Scientist: A phenylalanine on a target helix sits amid this site, in the UmuC domain of Listeria monocytogenes DNA polymerase IV.

The target is: IIHIDMDAFYASVEQRDHPEFRGKPLIIGGDPNKRGVVATCSYEARKFGVHSAMPTRQAAKLCPNGIFIHGNMAHYVEVSNQIREIFSRYTDIIEPLSLDEAYLDVTENKKGMKSATMVAREIQQTIYQELGLTASAGVSFNKFIAKIASDFKKPAGITVVTPEEAEAFLEQIPVTKFYGVG

The starting minibinder is: QSLMEKARRYHSPDIVELLEEAYNIAKEMRSLEDIYLVKVLVEASKGDRNAKEAVEILLRVIRKARNQ

The two are predicted to dock like this:
């Protein structure tokens, strides 16, 4: 099982297409003067404590110099379809969870590749080469571990967890999640 | 407890029993991380052939943390 998760999806699409947004705190969500929540934000904005589902008013207080845009959902759907087409080159067993993440079962992939890790790396590289976007992946024997692994090394990371490694991997997650590697 | 209701909808009774034990231990320890991991497992393992193995691994991790 591969869990593919795009890195800050909506924000990365906007930063790809608008060079003036690159390197800056970008928040995609509703108007901060109205009721709205953050849909997603760039990694620069996350440094100020901004996160998805946060009220946009609160995000504006935490990051007053941030760039706030409404985004273009039709465009994000279009990009998501391009990403899923790349997945379909390797497998028909695709479980989309959202526009920006999916589980892939590549046990019997269309390209006869023996390694799920190599499949994940090729997909990551292809997404970058064809679409200019980064993705992170978790590779494991089940969906749960793969999903946790995909978040372990972001952005543009691949984390592989074998059945033998799973217990030790889960034990270290609370430590790294609290305060990074401290 | 909407999490355990969801677990009963998604998983077989033997898996639910293990999930309930993991959840109760995590709550007793007040471990937000372990509660989160149980929640992710319930959702992610829906329809997964390997769900029971995943729960057993998580339960071992949570039990070990309780004893430390």
């Amino acid at each position: 099982i591969i869990h593919i998760d795009m890195d800050a999806f909506y924000a990365s699409v906007e930063q790809r297409d608008h060079p003036e947004f690159r390197g800056k705190p970008l928040i995609i969500g509703g108007d901060p003067n109205k009721r709205g929540v953050v849909a997603t934000c760039s990694y620069e904005a996350r440094k100020f404590g901004v996160h998805s589902a946060m009220p946009t008013r609160q995000a504006a207080k935490l990051c007053p110099n941030g760039i706030f845009i409404h985004g273009n959902m039709a465009h994000y759907v279009e990009v998501s379809n391009q990403i899923r087409e790349i997945f379909s080159r390797y497998t028909d067993i695709i479980e989309p969870l959202s526009l920006d993440e999916a589980y892939l079962d590549v046990t019997e992939n269309k390209k006869g590749m023996k390694s799920a890790t190599m499949v994940a790396r090729e997909i990551q590289q292809t997404i970058y080469q064809e679409l200019g976007l980064t993705a992170s992946a978790g590779v494991s024997f089940n969906k749960f571990i793969a999903k946790i692994a995909s978040d372990f090394k972001k952005p543009a990371g691949i984390t592989v967890v074998t059945p033998e490694e799973a217990e030790a991997f889960l034990e270290q997650i609370p430590v790294t999640k609290f305060y990074g590697v401290g | 407890q909407s999490l355990m209701e969801k677990a009963r909808r998604y998983h077989s009774p033997d898996i639910v029993e293990l999930l309930e034990e993991a959840y109760n231990i995590a709550k007793e320890m007040r471990s937000l991380e372990d509660i989160y991991l149980v929640k992710v497992l319930v959702e992610a393992s829906k329809g997964d052939r390997n769900a029971k193995e995943a729960v057993e691994i998580l339960l071992r991790v949570i039990r070990k943390a309780r004893n430390q």

Colleague: That is Phe144. The binder has 68 residues, so higher numbers belong to the target. All structures and binding outcomes here are computed predictions, not measurements.

Scientist: In the binder, loop residue Asp48 hydrogen-bonds to Lys143's backbone, and Glu53 in helix 4 touches Phe141. Is Asp48Thr/Glu53Tyr a gain, loss or wash?

Colleague: A predicted loss, with no reliable placement. Losing the loop's hydrogen bond may contribute. The start remains our reference, the best design so far, on which each candidate builds.

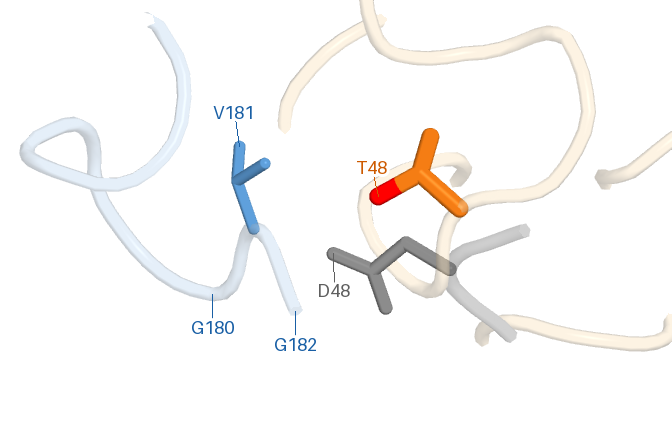
Asp48Thr, old binder overlaid on the new pose, with the old side chain gray, the new orange, and target Gly180, Val181 and Gly182 blue. Each close-up shows one of several predicted models, with close polar atoms joined by dashes; the text goes by what most predictions agree on, which may be fewer bonds.

Scientist: In helix 3, Asp34 has no steady contact and Tyr36 grazes Lys177. True or false: Asp34Phe/Tyr36Glu weakens binding.

Colleague: False; predicted binding improves, making this the reference. Phe34 rests on Pro174, Glu36 has no lasting partner, and Leu58 gains Leu170. The added nonpolar contact probably helps, though neither change is isolated.

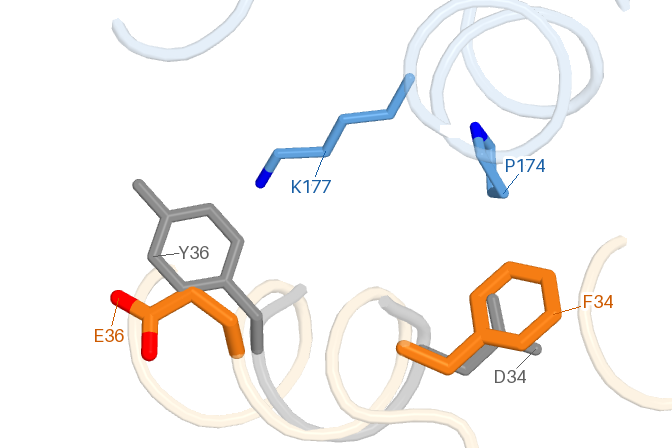
Tyr36Glu and Asp34Phe with target Pro174 and Lys177.

Scientist: Phe34 touches Pro174, Val40 meets Phe144 and Lys147, Leu41 meets Phe144, and Asp48 holds Asn142 and Lys143. A verdict on Phe34Val/Val40Met/Leu41Ile/Asp48Gln?

Colleague: Unchanged, as modelled. Val34 finds Phe178, Met40 adds Ile148, Ile41 keeps Phe144, and Gln48 hydrogen-bonds to both partners. Losses elsewhere, including Ala54 against Phe144, may cancel the gains.

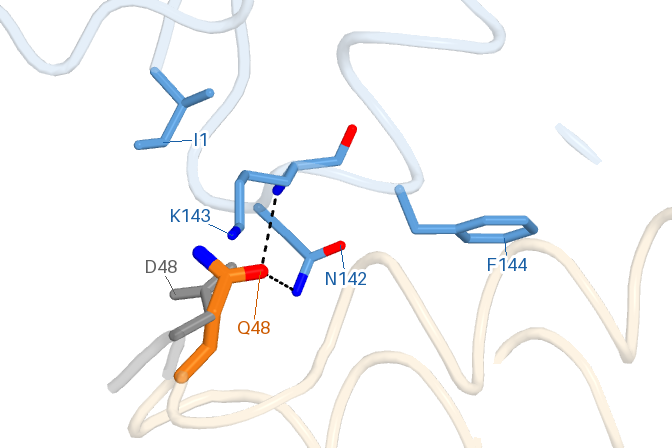
Asp48Gln with target Asn142, Lys143 and Phe144.

Scientist: Along helix 3, Leu32 is free of the target, Glu33 touches Lys177 and Phe178, Phe34 covers Pro174, and Ala44 meets Phe144. Is Leu32Asp/Glu33Asn/Phe34Met/Ala44Ser positive, negative or null?

Colleague: Null for predicted affinity, most likely. Met34 loses Pro174 and Ser44 only brushes the target, but Asn33, Glu36 and Leu37 reach Val175, perhaps compensating.

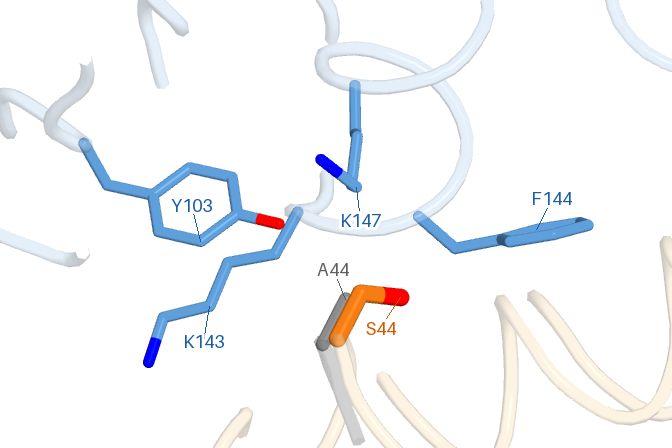
Ala44Ser with target Tyr103, Lys143, Phe144 and Lys147.

Scientist: Asp48 and Asn50 bond to the backbones of Lys143 and Phe141, respectively. After Asp48Glu/Asn50Asp, does binding go down?

Colleague: No, the prediction stays level. Both bonds disappear, but Glu48 forms a salt bridge with Lys143, plausibly an even trade.

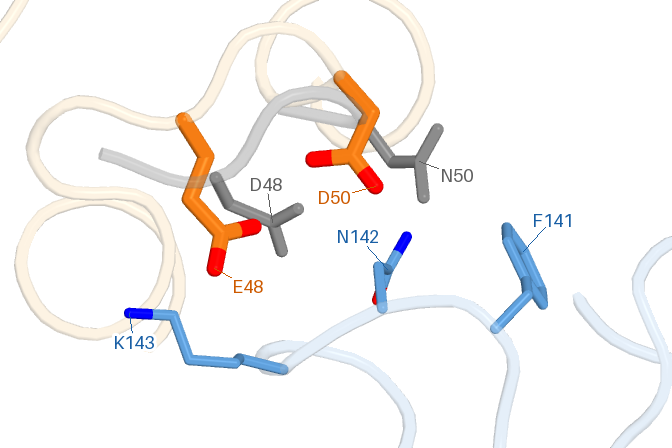
Asp48Glu/Asn50Asp with target Phe141, Asn142 and Lys143.

Scientist: Ser45 grazes Phe144. On helix 4, Glu53 touches Phe141, Ile57 spans Phe141, Ala166 and Glu167, and Arg60 pairs with Glu167. Does Ser45Leu/Glu53Val/Ile57Phe/Arg60Lys reduce binding?

Colleague: Yes, predicted binding falls sharply, leaving no dependable pose. The bulkier Leu45 and Phe57 might crowd the interface.

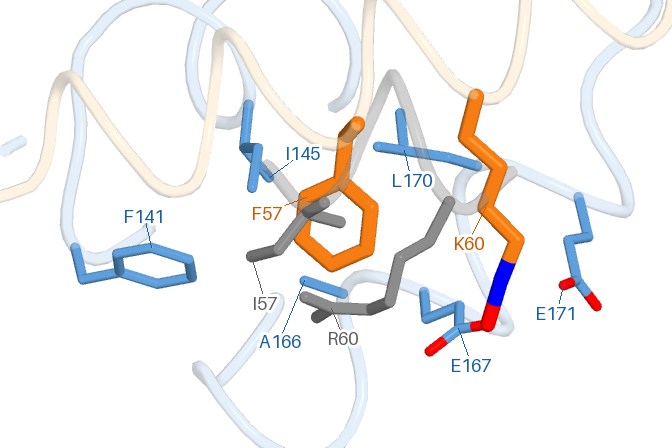
Ile57Phe/Arg60Lys with target Phe141, Ala166 and Glu167.

Scientist: Leu41 contacts Phe144, Asp48 and the backbone of Lys46 bond to Lys143, and Arg60 bridges to Glu167. Quick check on Leu41Val/Lys46Glu/Asp48Leu/Arg60Asn: gain, loss or wash?

Colleague: A large predicted loss, with placement uncertain. Leucine's side chain cannot hydrogen-bond and asparagine lacks charge, so both polar attachments may fail together.

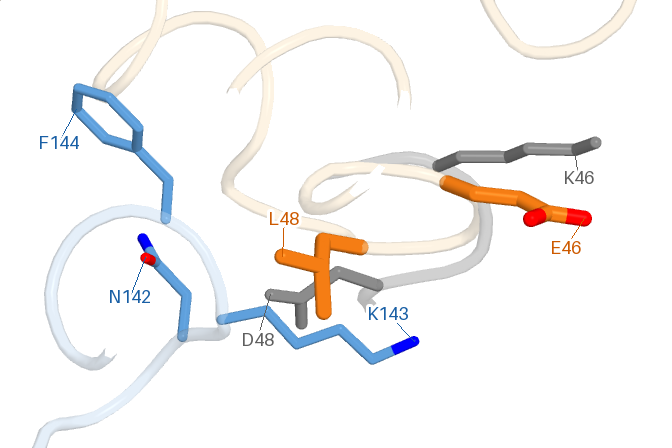
Asp48Leu and Lys46Glu with target Asn142, Lys143 and Phe144.

Scientist: Lys46 bonds to Lys143, Glu53 touches Phe141, Ala54 meets Phe144, and Val61 lies against Glu167, Leu170 and Glu171. True or false: Lys46Ala/Glu53Phe/Ala54Thr/Val61His binds less well than the reference.

Colleague: True, far less well in the prediction, and no trustworthy pose emerges. Larger, more polar residues at 54 and 61 may fit poorly against Phe144 and Leu170.

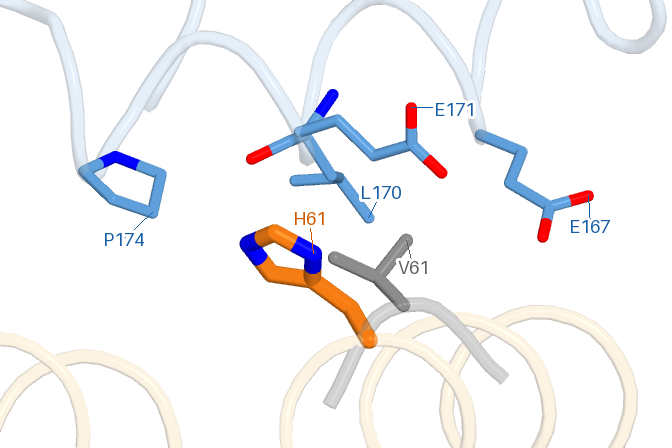
Val61His with target Glu167, Leu170 and Glu171.

Scientist: Loop residue Asn50 hydrogen-bonds to Phe141's backbone. Describe Asn50Tyr.

Colleague: Improvement, as predicted binding goes, and it becomes the reference. Tyr50 lies against Phe141 and Asn142, so the ring's broad surface apparently outweighs the lost bond.

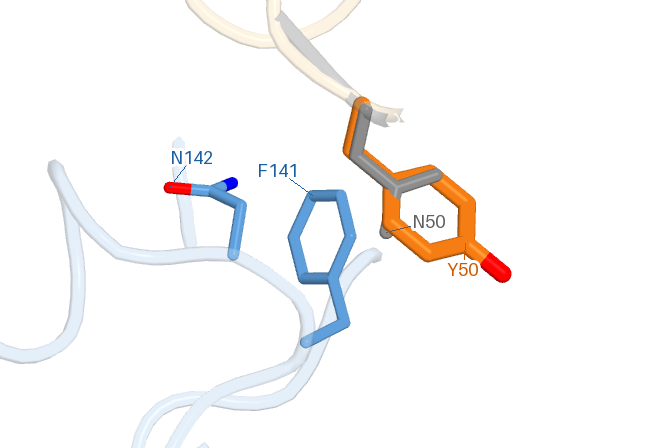
Asn50Tyr with target Phe141 and Asn142.

Scientist: Leu37 in helix 3 touches Ile148, and Arg60 pairs with Glu167. How do you rate Leu37Tyr/Arg60Lys for affinity?

Colleague: Most likely negative, by prediction. Tyr37 adds Phe144, Leu170 and Ile173, and Lys60 keeps the bridge, but Phe34 loses Pro174, Tyr50 loses Asn142 and Ala54 loses Phe144. The ring may displace other parts of the binder.

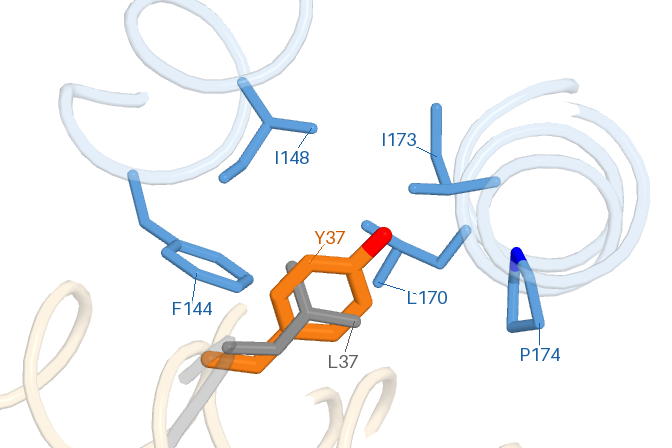
Leu37Tyr with target Phe144, Ile148, Leu170 and Ile173.

Scientist: Lys46's backbone bonds to Lys143, and Lys64 in helix 4 bridges Glu167 and Glu171. Does binding drop after Lys46Asn/Lys64Arg?

Colleague: Yes, it is predicted to drop. Those interactions survive and Ala44 gains a backbone bond to Lys143, while Tyr50 loses Asn142. The contacts offer no clear explanation.

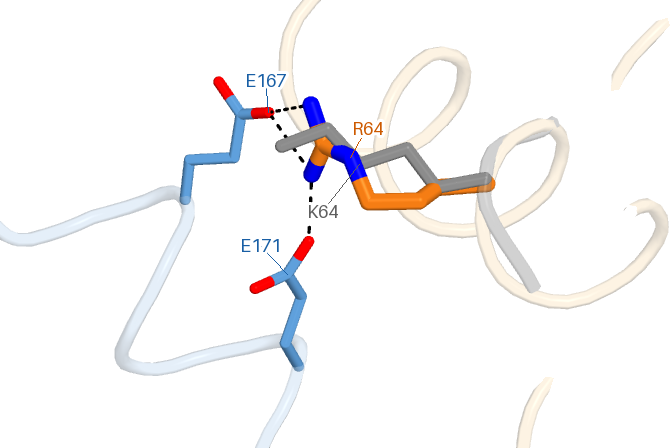
Lys64Arg with target Glu167 and Glu171.

Scientist: Does Lys46Arg alone, at that same loop contact with Lys143, reduce binding?

Colleague: No, modelled binding holds, and the reference stays. Arg46 keeps the bond, presumably because it comes from the backbone.

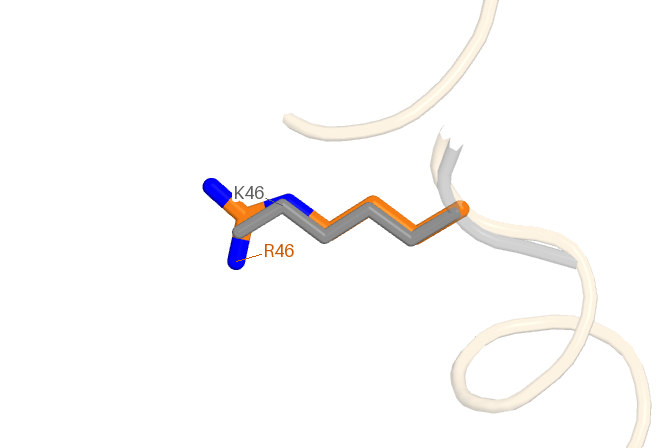
Lys46Arg, with no target residue near enough to draw.

Scientist: Ser45, ending helix 3, skims Phe144, while Lys64 pairs with Glu167 and Glu171. Ser45Asn/Lys64Arg: gain, loss or wash?

Colleague: A large computed loss. Asn45 bonds to Phe144's backbone and Arg64 keeps both bridges, but Tyr50 leaves Asn142 and Ala54 leaves Phe144. Accommodating Asn45 may disturb the nearby fit.

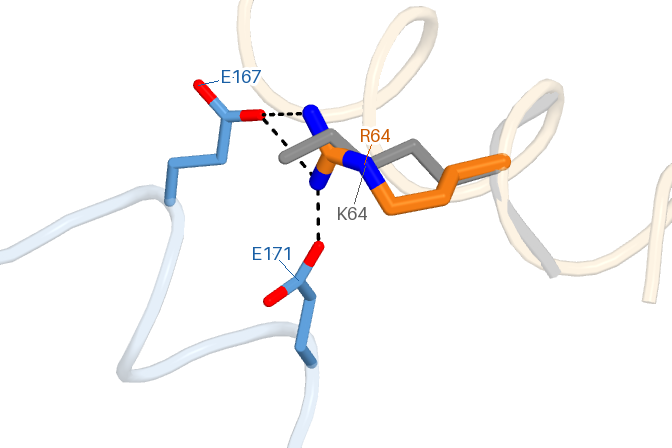
Lys64Arg with target Glu167 and Glu171.

Scientist: Arg9 in helix 1 has no stable contact, Leu41 touches Phe144, Lys46 bonds to Lys143, and Tyr50 covers Phe141 and Asn142. True or false: Arg9Glu/Leu41Ala/Lys46Arg/Tyr50Asn weakens binding.

Colleague: False; it is predicted to bind better and becomes the reference. Ala41 and Arg46 keep those contacts, Asn50 regains Phe141's backbone, and Ala54 shifts from Phe144 to Asn142. Earlier, tyrosine beats asparagine at 50 and Lys46Arg is neutral, so a roomier fit at 41 or the charge reversal at 9 may be responsible.

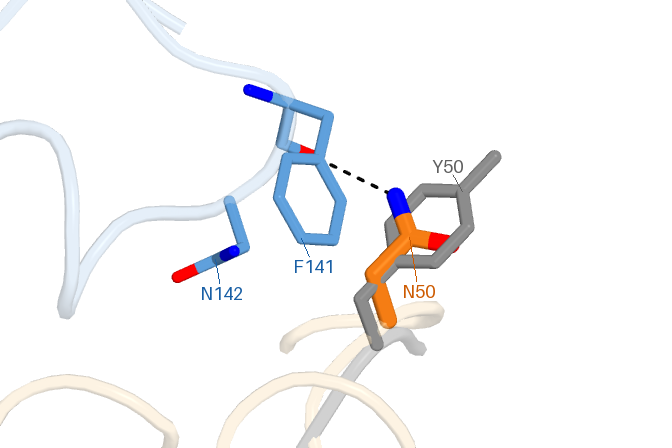
Tyr50Asn with target Phe141 and Asn142.

Scientist: Leu37 now touches Ile148 and Ile173, Ala44 meets Lys143 and Phe144, Asp48 holds Asn142 and Lys143, and Ala54 contacts Asn142. Rate Leu37Phe/Ala44Ser/Asp48Glu/Ala54Gly for affinity.

Colleague: The prediction is negative, most likely. Phe37 adds Phe144, Leu170 and Pro174, Ser44 bonds to Phe144's backbone, and Glu48 keeps its partners. However, Gly54 scarcely reaches the target, Glu33 loses Pro174 and Leu58 loses Leu170. A ring at 37 may again compete with its neighbours, and glycine may loosen helix 4.

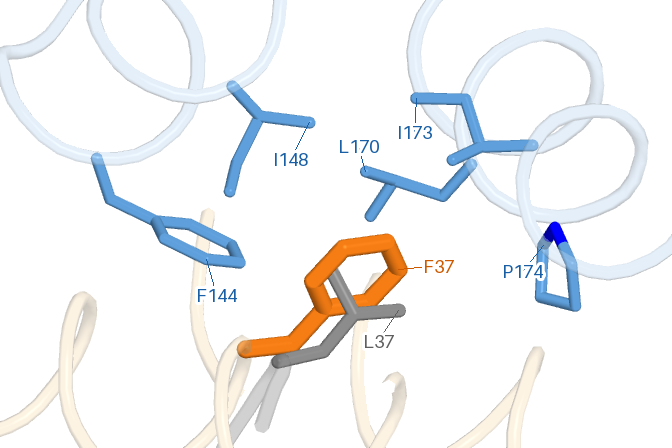
Leu37Phe with target Phe144, Ile148, Leu170, Ile173 and Pro174.

Scientist: Ala41 rests on Phe144, and Lys64 bridges Glu167 and Glu171. After Ala41Leu/Lys64Arg, does binding go down?

Colleague: Yes, computed binding falls, although both positions keep their partners, so the contacts leave the cause unclear. A preference for either Ala41 or Lys64 would fit.

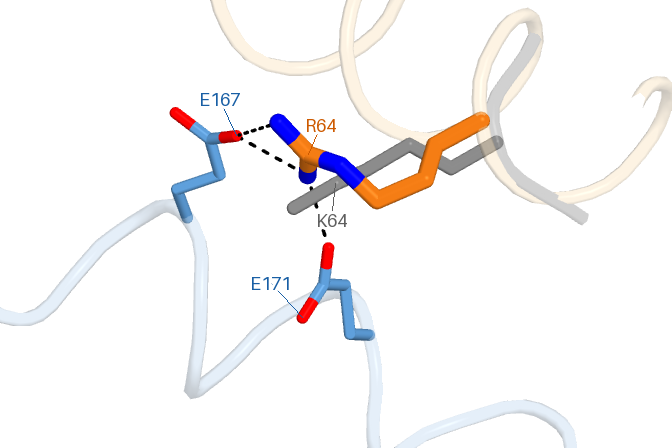
Lys64Arg with target Glu167 and Glu171.

Scientist: Asn50 bonds to Phe141, Ala54 touches Asn142, Ile57 lies on Ala166 and Glu167, and Arg60 pairs with Glu167. Does Asn50Ile/Ala54Ser/Ile57Asn/Arg60Tyr reduce binding?

Colleague: Yes, predicted binding drops steeply, with no convincing placement. Removing a hydrogen bond, a nonpolar contact and a salt bridge together is probably too much.

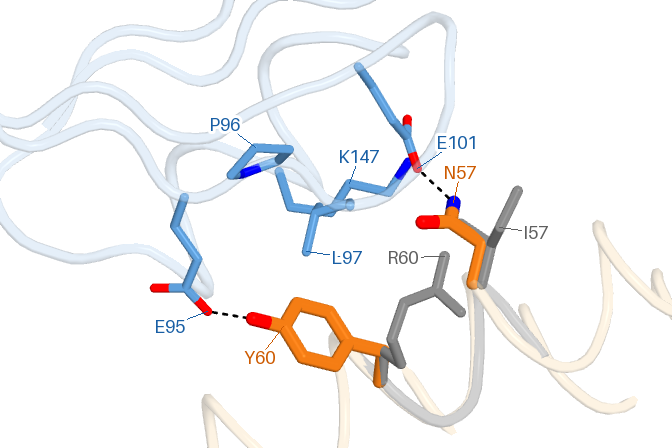
Ile57Asn/Arg60Tyr, old binder overlaid on the new pose, with target Glu95, Pro96, Leu97, Glu101 and Lys147.

Scientist: Ala44 sits against Lys143 and Phe144. Is Ala44Gln a gain, loss or wash?

Colleague: A slight predicted loss. Gln44 hydrogen-bonds to Tyr103 and touches Lys147, but gives up alanine's contacts, while Val40 loses Lys147 and Lys64 loses Glu167. The new bond seemingly falls just short of repaying that.

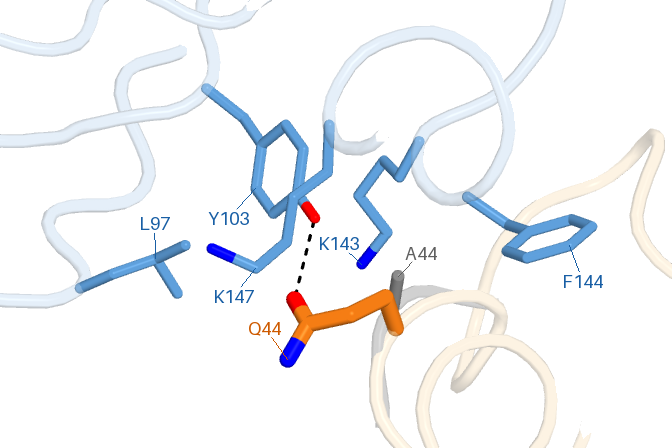
Ala44Gln with target Tyr103, Lys143, Phe144 and Lys147.

Scientist: Which candidate is best overall?

Colleague: The one carrying Arg9Glu/Asp34Phe/Tyr36Glu/Leu41Ala/Lys46Arg. Its predicted binding is far better than the starting design's, with moderate confidence in the interface.

Its sequence is: QSLMEKAREYHSPDIVELLEEAYNIAKEMRSLEFIELVKVAVEASRGDRNAKEAVEILLRVIRKARNQ

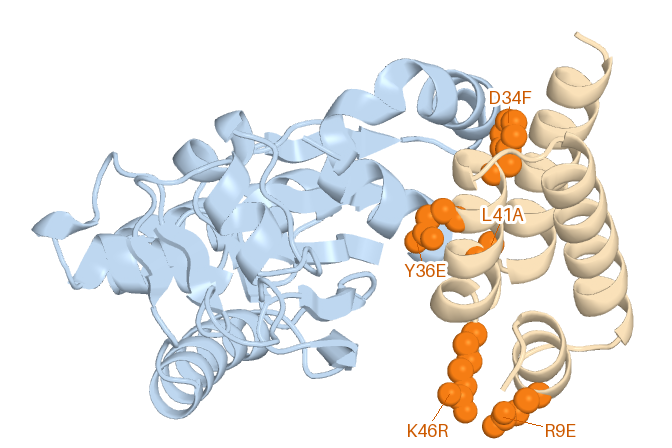
The final complex, target pale blue and binder pale orange, with side chains that differ from the start as orange spheres.

Scientist: What does this target want from a binder?

Colleague: The predictions favor a nonpolar face on helices 3 and 4: Val40, small Ala41 and Ala44, and Leu58 around Phe144, then Leu37 on Ile148 and Ile173, Phe34 on Pro174, and Ile57 and Val61 along the helix bearing Ala166 and Leu170. Around that face, they favor a polar residue at 48 for Lys143, asparagine or tyrosine at 50 for Phe141, and positive Arg60 and Lys64 for Glu167 and Glu171.

They lean slightly against glutamine at 44. Candidates also fare worse with rings at 37, larger residues at 45, arginine at 64, or replacements at 53, 57, 60 or 61, though none of those changes appears alone. Extra contacts at one position seem worth little when they cost the surrounding fit.